Q: The target is sporulation protein YabP from Eubacteriales.

Target sequence: MDTKKHTLSMIERKRLVITGVKEVFSFDEEEIELEIFEEGYMFLQGMDLHIVKMNVDTGELVVEGLISEIAYEEITTKKKSSVFGFFNK

Starting binder: SEDVFELARKHGIRLSGYLIADGLEMYVRAEGVEFVVRIRLNGPNVDIEIEESPEMSPEVREIVERVVREWGEFLARRRQ

A model of the two together, with the target as the first chain:
Amino acid sequence: MDTKKHTLSMIERKRLVITGVKEVFSFDEEEIELEIFEEGYMFLQGMDLHIVKMNVDTGELVVEGLISEIAYEEITTKKKSSVFGFFNK
Amino acid sequence: SEDVFELARKHGIRLSGYLIADGLEMYVRAEGVEFVVRIRLNGPNVDIEIEESPEMSPEVREIVERVVREWGEFLARRRQ
């Protein structure tokens, strides 16, 4: 369960440490889409976003850039195949 | 323990990508060129395919290969 515990630590909207990462669905310099164990989908919006560390054993992901938005979306289906669910208008 | 992703960034390597049905399709931009790397999970194995001839320095190529391998291990570990 240690690798499933989700925490979020941010320094000056420029460095974000994310734990409990189950999956990375997509990433580019403006948007990163993740699945978090027990928490659903997580979406990052920003500028110059990039992964600077990835720990395969712990599920820790470190992202740098200018972070403008952090959002979560619930997972309510049996099987997760959606890659882009944040745009829930 | 080495931060190969940070090293890649310092060498001007830019990465983006999306999950595909059986792995990850990654777009790598380095030294003025952009190319596609596909990482596919084949049962317990990870297959890595680079779709175009690399026109990059040996140092940058080595860093890209390390990044791709790290992604492959991450994908495989999450599926076990």
């Amino acid at each position: 369960m240690d690798t499933k515990k989700h925490t979020l630590s941010m320094i000056e909207r420029k460095r974000l440490v994310i734990t409990g990462v189950k999956e990375v669905f997509s990433f580019d310099e403006e948007e990163i889409e993740l699945e978090i164990f027990e928490e659903g989908y997580m979406f990052l919006q920003g500028m110059d976003l990039h992964i600077v560390k990835m720990n395969v054993d712990t599920g820790e992901l470190v992202v740098e850039g200018l972070i403008s938005e952090i959002a979560y979306e619930e997972i309510t289906t049996k099987k997760k195949s959606s890659v882009f669910g944040f745009f829930n208008k | 323990s080495e931060d190969v992703f940070e090293l890649a960034r310092k060498h001007g390597i830019r990465l983006s990508g999306y999950l595909i049905a059986d792995g990850l399709e990654m777009y790598v931009r380095a030294e003025g060129v952009e190319f596609v790397v596909r990482i596919r999970l084949n049962g317990p194995n990870v297959d890595i395919e680079i779709e175009e001839s690399p026109e990059m320095s040996p140092e940058v190529r080595e860093i890209v290969e390390r990044v791709v391998r790290e992604w492959g291990e991450f994908l495989a570990r999450r599926r076990q």

All structures and changes in binding here are predictions, not measurements.

What happens with F5E in the binder's first helix and W71R in its second?

A: This variant is expected to be a much weaker binder. Phe5 rests against the target's Val52, Lys53 and Met54, while Trp71 covers its Val24, Phe27, Ile51 and Met54. Glu5 reaches only Val52, Arg71 keeps Met54 and hydrogen-bonds to the Val52 backbone, and the binder shifts. Charges probably suit this largely hydrophobic surface poorly.

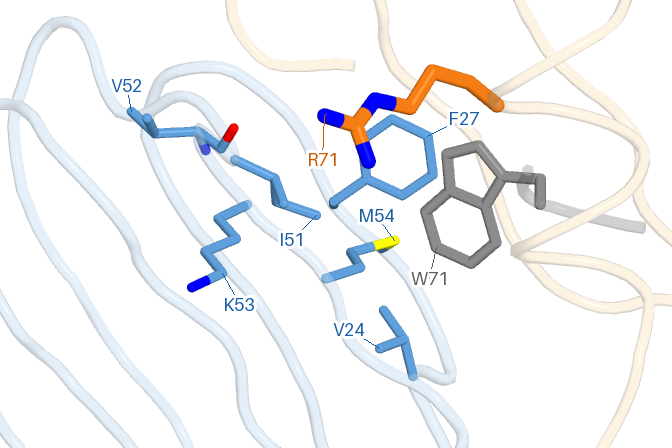
W71R near target Val24, Phe27 and Met54, with the old side chain gray, the new one orange and target residues blue. Only one of the repeated predictions is pictured each time, with dashes for its possible hydrogen bonds; the text follows the consensus of the predictions, so the two can differ.

Q: What about R9N in the first helix with G17I in the first strand?

A: A much weaker binder is expected again. Arg9 forms salt bridges with the target's Glu29 and Asp48, and Gly17 pairs with the backbone of target Phe27. The variant cannot be placed reliably, so its contacts are unknown. A branched isoleucine might crowd the paired strands.

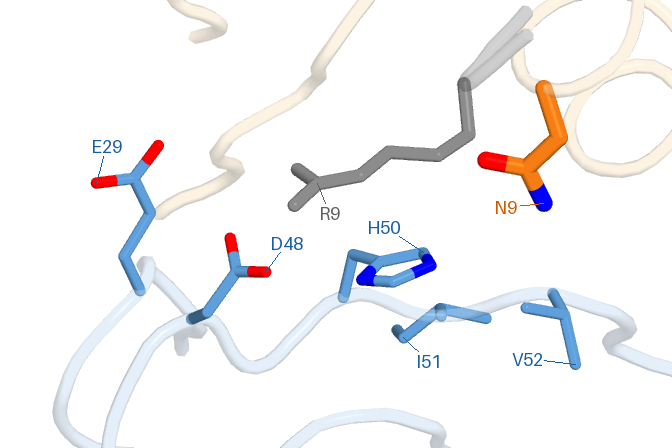
R9N beside target Glu29, Asp48 and His50.

Q: And R9L with Y18T in the first strand?

A: Predicted binding is about the same, and the parent sequence stays. Leu9 gives up both salt bridges but still touches target His50. Thr18 trades tyrosine's contact with target Ser26 for a hydrogen bond to the Phe25 backbone. Either those bridges are dispensable or other changes compensate.

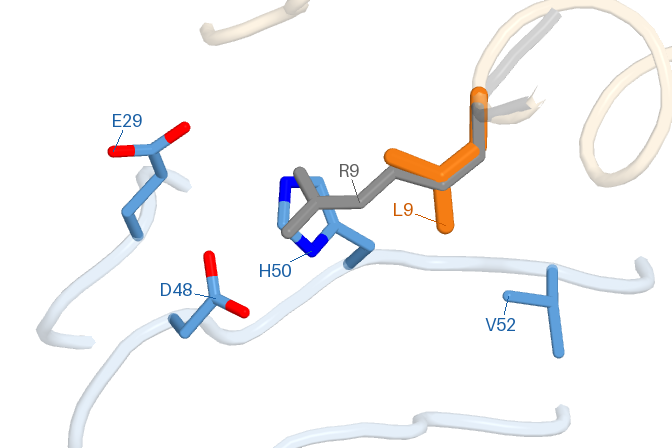
R9L with target Glu29, Asp48, His50 and Val52.

Q: How do E70N and A76L fare in the second helix?

A: The variant is expected to be a stronger binder and becomes the parent sequence. Asn70, like the glutamate before it, only grazes the target's Met54 and Val56, and neither Ala76 nor Leu76 has a lasting target contact. Binder Arg29 gains a salt bridge to target Glu29, and binder Glu73 meets Val56, but other contacts vanish, so the gain has no clear explanation.

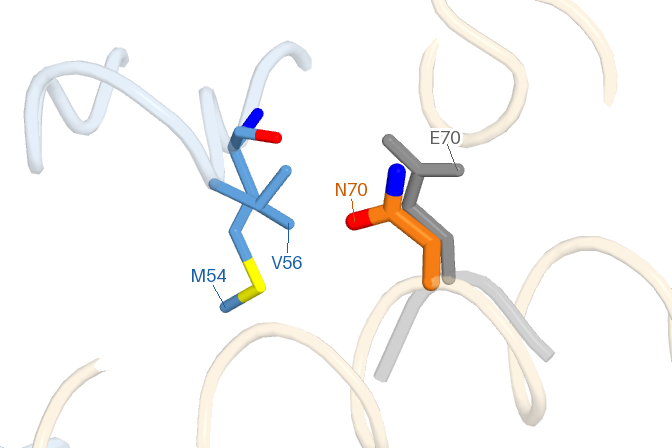
E70N next to target Met54 and Val56.

Q: From that parent, what do S16V in the first strand and R77V in the second helix do?

A: They are expected to make a weaker binder. Val16 lies against target Asp28, as serine does. Val77 retains arginine's contact with target Val56 but cannot form its salt bridge to Asp57, a plausible cost.

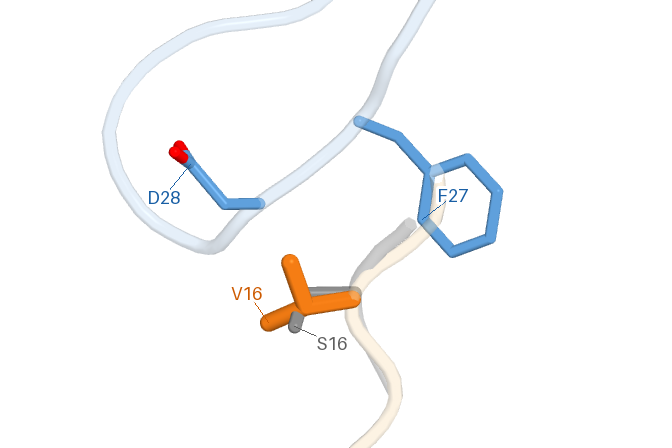
S16V alongside target Phe27 and Asp28.

Q: What of L24P in the second strand with R78L in the second helix?

A: Little change in binding is predicted, and neither is kept. Pro24 loses leucine's contact with target Phe27. Arg78 touches target Lys22 and hydrogen-bonds to the Val56 backbone, whereas Leu78 lies along Val21, Lys22 and Glu23. Losses and gains may cancel.

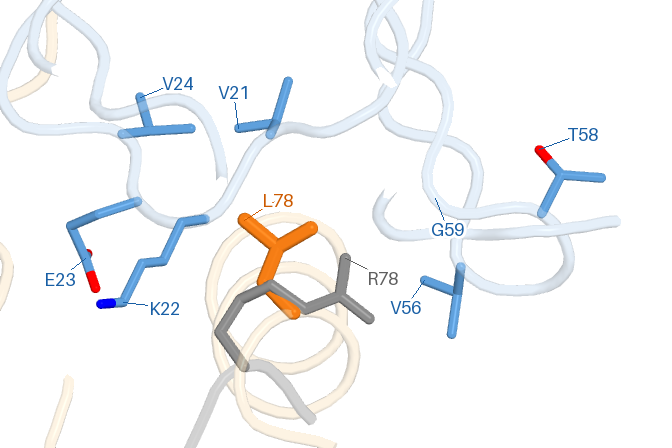
R78L among target Val21, Lys22, Glu23 and Val56.

Q: Suppose the second helix takes W71V and R78H?

A: This is expected to be a comparable binder, so the parent sequence stands. Of tryptophan's hydrophobic partners on the target, Val71 keeps only Met54. His78 preserves the hydrogen bond to target Val56 and contacts Val56 and Gly59 instead of Lys22. The large ring at 71 seems replaceable, at least in this pairing.

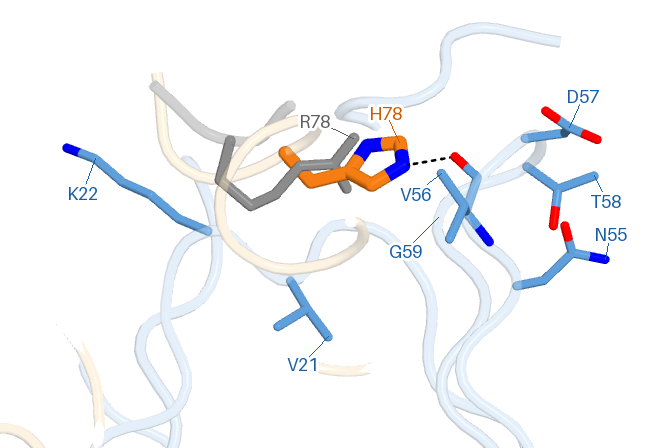
R78H near target Lys22, Val56 and Gly59.

Q: What comes of D3N, in the binder's opening loop, with L24M?

A: A stronger binder is expected, and both mutations join the parent sequence. Asp3 touches target Lys53 and hydrogen-bonds to the Met54 backbone; Asn3 bonds to the Val52 backbone instead. Met24 keeps leucine's contact with target Phe27 and adds target Val24. Flexible methionine may fill this hydrophobic patch better, though either mutation could be responsible.

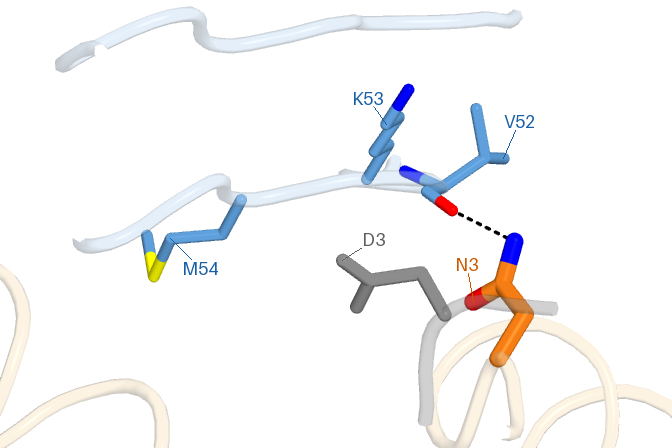
D3N beside target Val52, Lys53 and Met54.

Q: How does that parent respond to G17A and R78F?

A: It is expected to become a far weaker binder. Ala17 keeps the backbone bond to target Phe27 and now presses against that residue, while the binder's Met24 and Met26 lose it. Phe78 touches target Val56 and Gly59 but lacks arginine's backbone hydrogen bond and its salt bridge, in this parent, to target Asp2. Since other replacements at 78 are tolerated, crowding at 17 is a reasonable suspect.

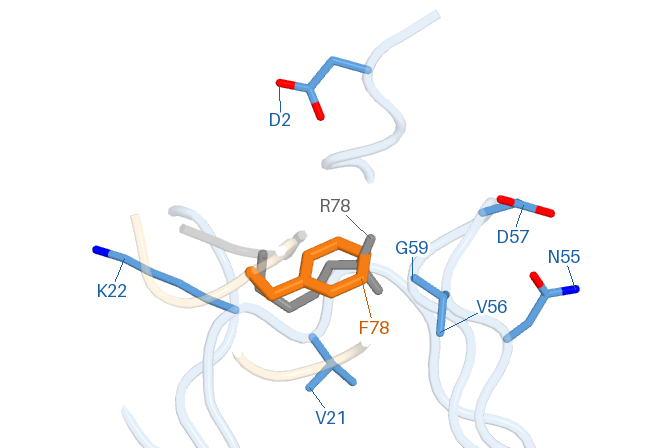
R78F with target Asp2, Lys22, Val56 and Gly59.

Q: And F5L together with L19F in the first strand?

A: The prediction is a much weaker binder. Leu5 holds the target's Ile51 and Val52 but misses Lys53 and Met54, which phenylalanine reaches. Phe19 maintains backbone pairing with target Phe25, exchanging Glu23 for Val24 and Phe27, while binder Leu15 and Met26 lose Phe27. The new ring may displace its neighbors, suggesting that shape matters alongside hydrophobicity.

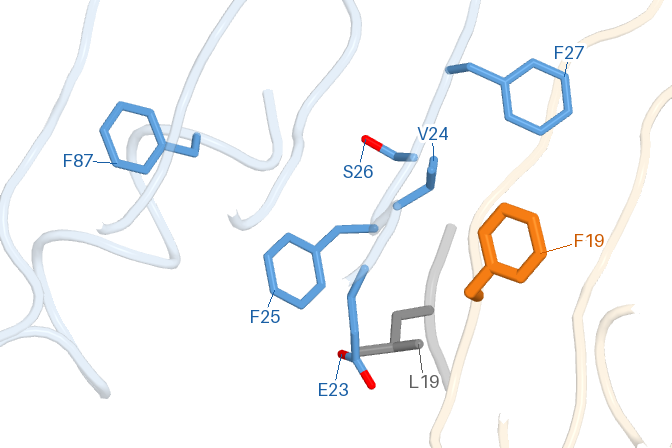
L19F by target Glu23, Val24, Phe25 and Phe27.

Q: What about R14L and M26R, in the first and second strands?

A: This too is expected to be a far weaker binder. Leu14 touches target Glu29 but forfeits arginine's salt bridges to Glu29 and Asp48. Arg26 leaves methionine's partner, target Phe27, to bond with Glu23 and the Val24 backbone, and binder Leu15 and Met24 also lose Phe27. The new polar bonds apparently cannot repay those losses.

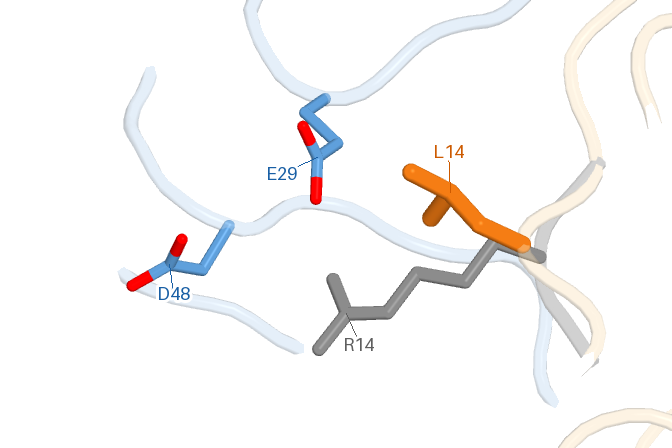
R14L near target Glu29 and Asp48.

Q: What follows from F74H and L75M in the second helix?

A: Together they are expected to give a much weaker binder. Phe74 spans the target's Val21, Met54, Asn55, Val56 and Gly59, while the smaller, more polar His74 meets only Val56. Met75 keeps leucine's contact with target Val24 and adds Met54, seemingly too little to compensate.

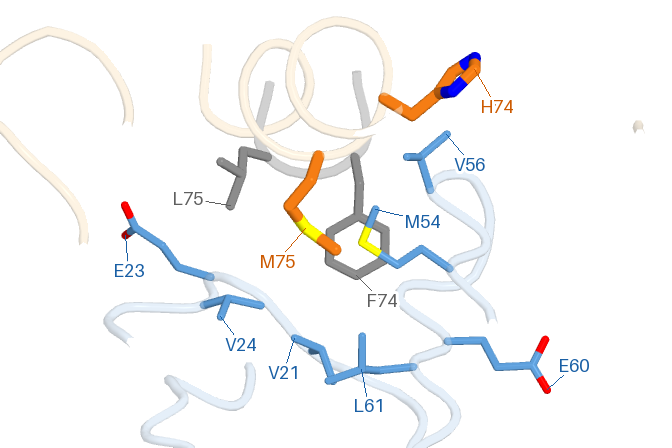
F74H and L75M amid target Val21, Val24, Met54 and Val56.

Q: And E73R with R77L, on the same helix?

A: The variant is expected to be a weaker binder. Both positions still touch target Val56, but Leu77 loses the salt bridge to Asp57, and Arg73 does not take it over. Where the positive charge sits appears to matter.

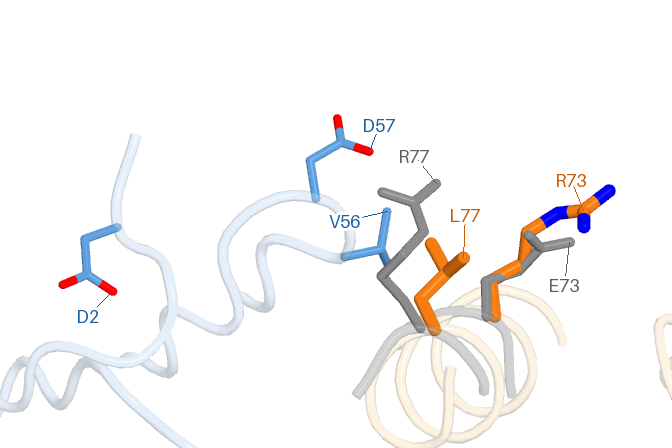
R77L and E73R beside target Asp2, Val56 and Asp57.

Q: What if F5E is combined with F74H?

A: A far weaker binder is predicted. Glu5 retains only Val52 from the target stretch between Ile51 and Met54, and His74 only the target's Met54 and Val56. Both mutations also appear in earlier large losses, which suggests the phenylalanines are valuable, although neither is changed alone.

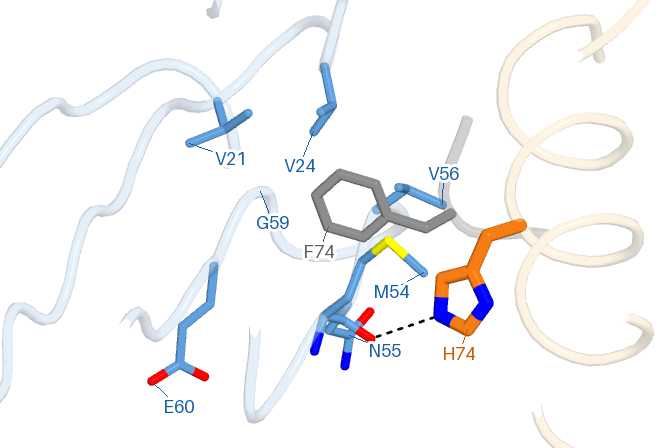
F74H with target Val21, Met54, Asn55 and Val56.

Q: How about R9S and R77N?

A: These are expected to yield a weaker binder. Ser9 merely brushes target His50, losing arginine's hydrogen bond there and its salt bridge to Asp48. Asn77 keeps target Val56 but not Asp57. Every variant replacing Arg77 loses that bridge and falls behind, which points to a useful charge pair.

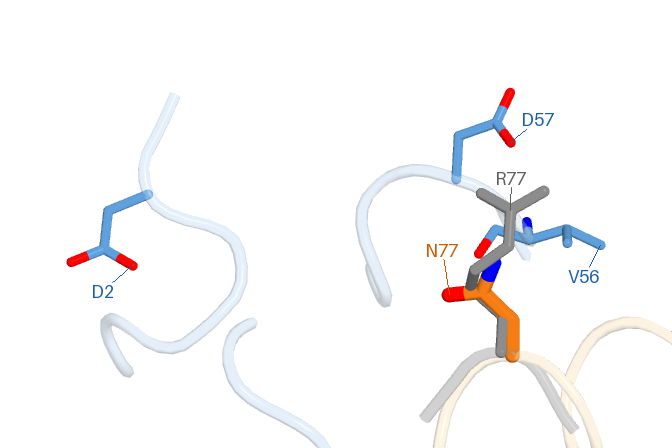
R77N next to target Val56 and Asp57.

Q: What do L15M and F35V do, in the first and third strands?

A: Expected binding is essentially unchanged, and neither is carried forward. Met15 sits against target Phe27 just as leucine does, and binder position 35 has no persistent target contact with either side chain.

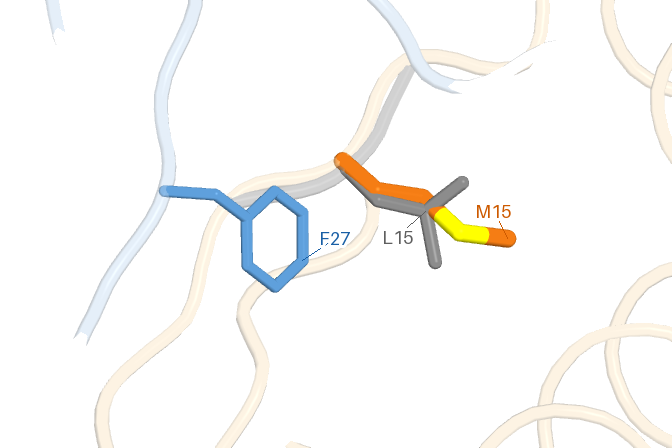
L15M beside target Phe27.

Q: And L15M paired with R9P?

A: That is expected to be a much weaker binder. Pro9 loses arginine's hold on target Asp48 and His50, and Met15 now only skims the target's Phe27 and Asp28. Because L15M and R9L are each tolerated in other pairings, proline distorting the first helix is a likelier cause than lost charge alone.

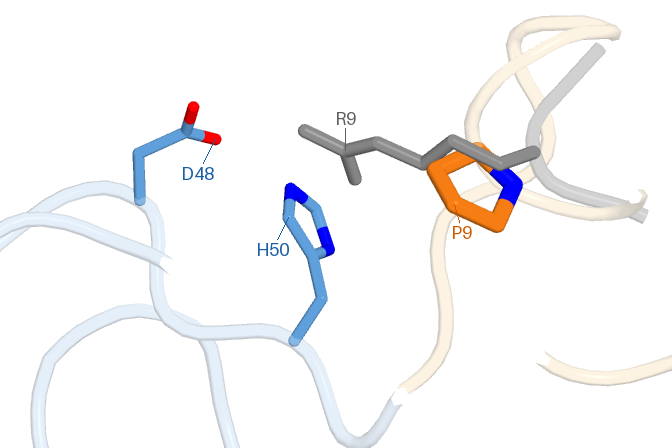
R9P near target Asp48 and His50.

Q: Which design comes out best overall?

A: The one carrying D3N, L24M, E70N and A76L, which is expected to be a much stronger binder than the start and has a confidently modelled interface.

Its sequence: SENVFELARKHGIRLSGYLIADGMEMYVRAEGVEFVVRIRLNGPNVDIEIEESPEMSPEVREIVERVVRNWGEFLLRRRQ

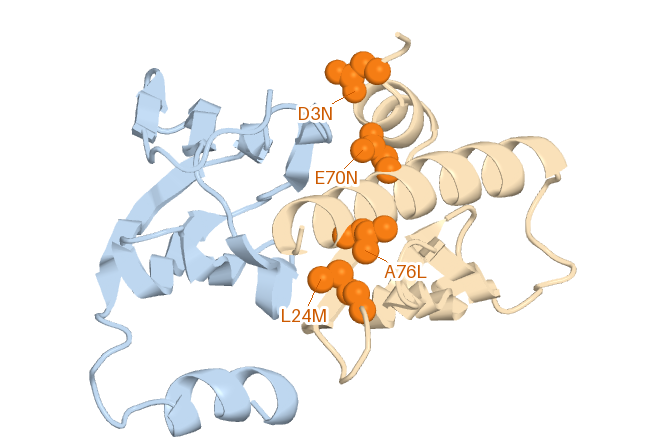
The final complex, with the target pale blue, the binder pale orange and side chains that differ from the start as orange spheres.

Q: So what does this target want from a binder?

A: The predictions favor a strand that pairs, through binder Gly17 and Leu19, with the backbone of target Phe27 and Phe25, surrounded by well-fitted hydrophobic side chains. Binder Phe5 covers the target from Ile51 to Met54, and binder Phe74 the area around Val56. The binder's Leu15, Met24, Met26 and Trp71 gather on target Phe27, with some latitude at 15, 24 and 71.

At the edges they favor arginines facing acids: binder Arg77 with target Asp57, and probably binder Arg14 with target Glu29 and Asp48. The binder's Arg9 and Arg78 seem more replaceable, and its Asn3 and Asn70 supply hydrogen bonds to the target's backbone in the final model.

As the mutations come in pairs, individual roles remain inferences, but the predictions argue against charges on the hydrophobic patch, smaller or polar side chains at binder positions 5 and 74, anything larger than glycine at 17, and proline at 9.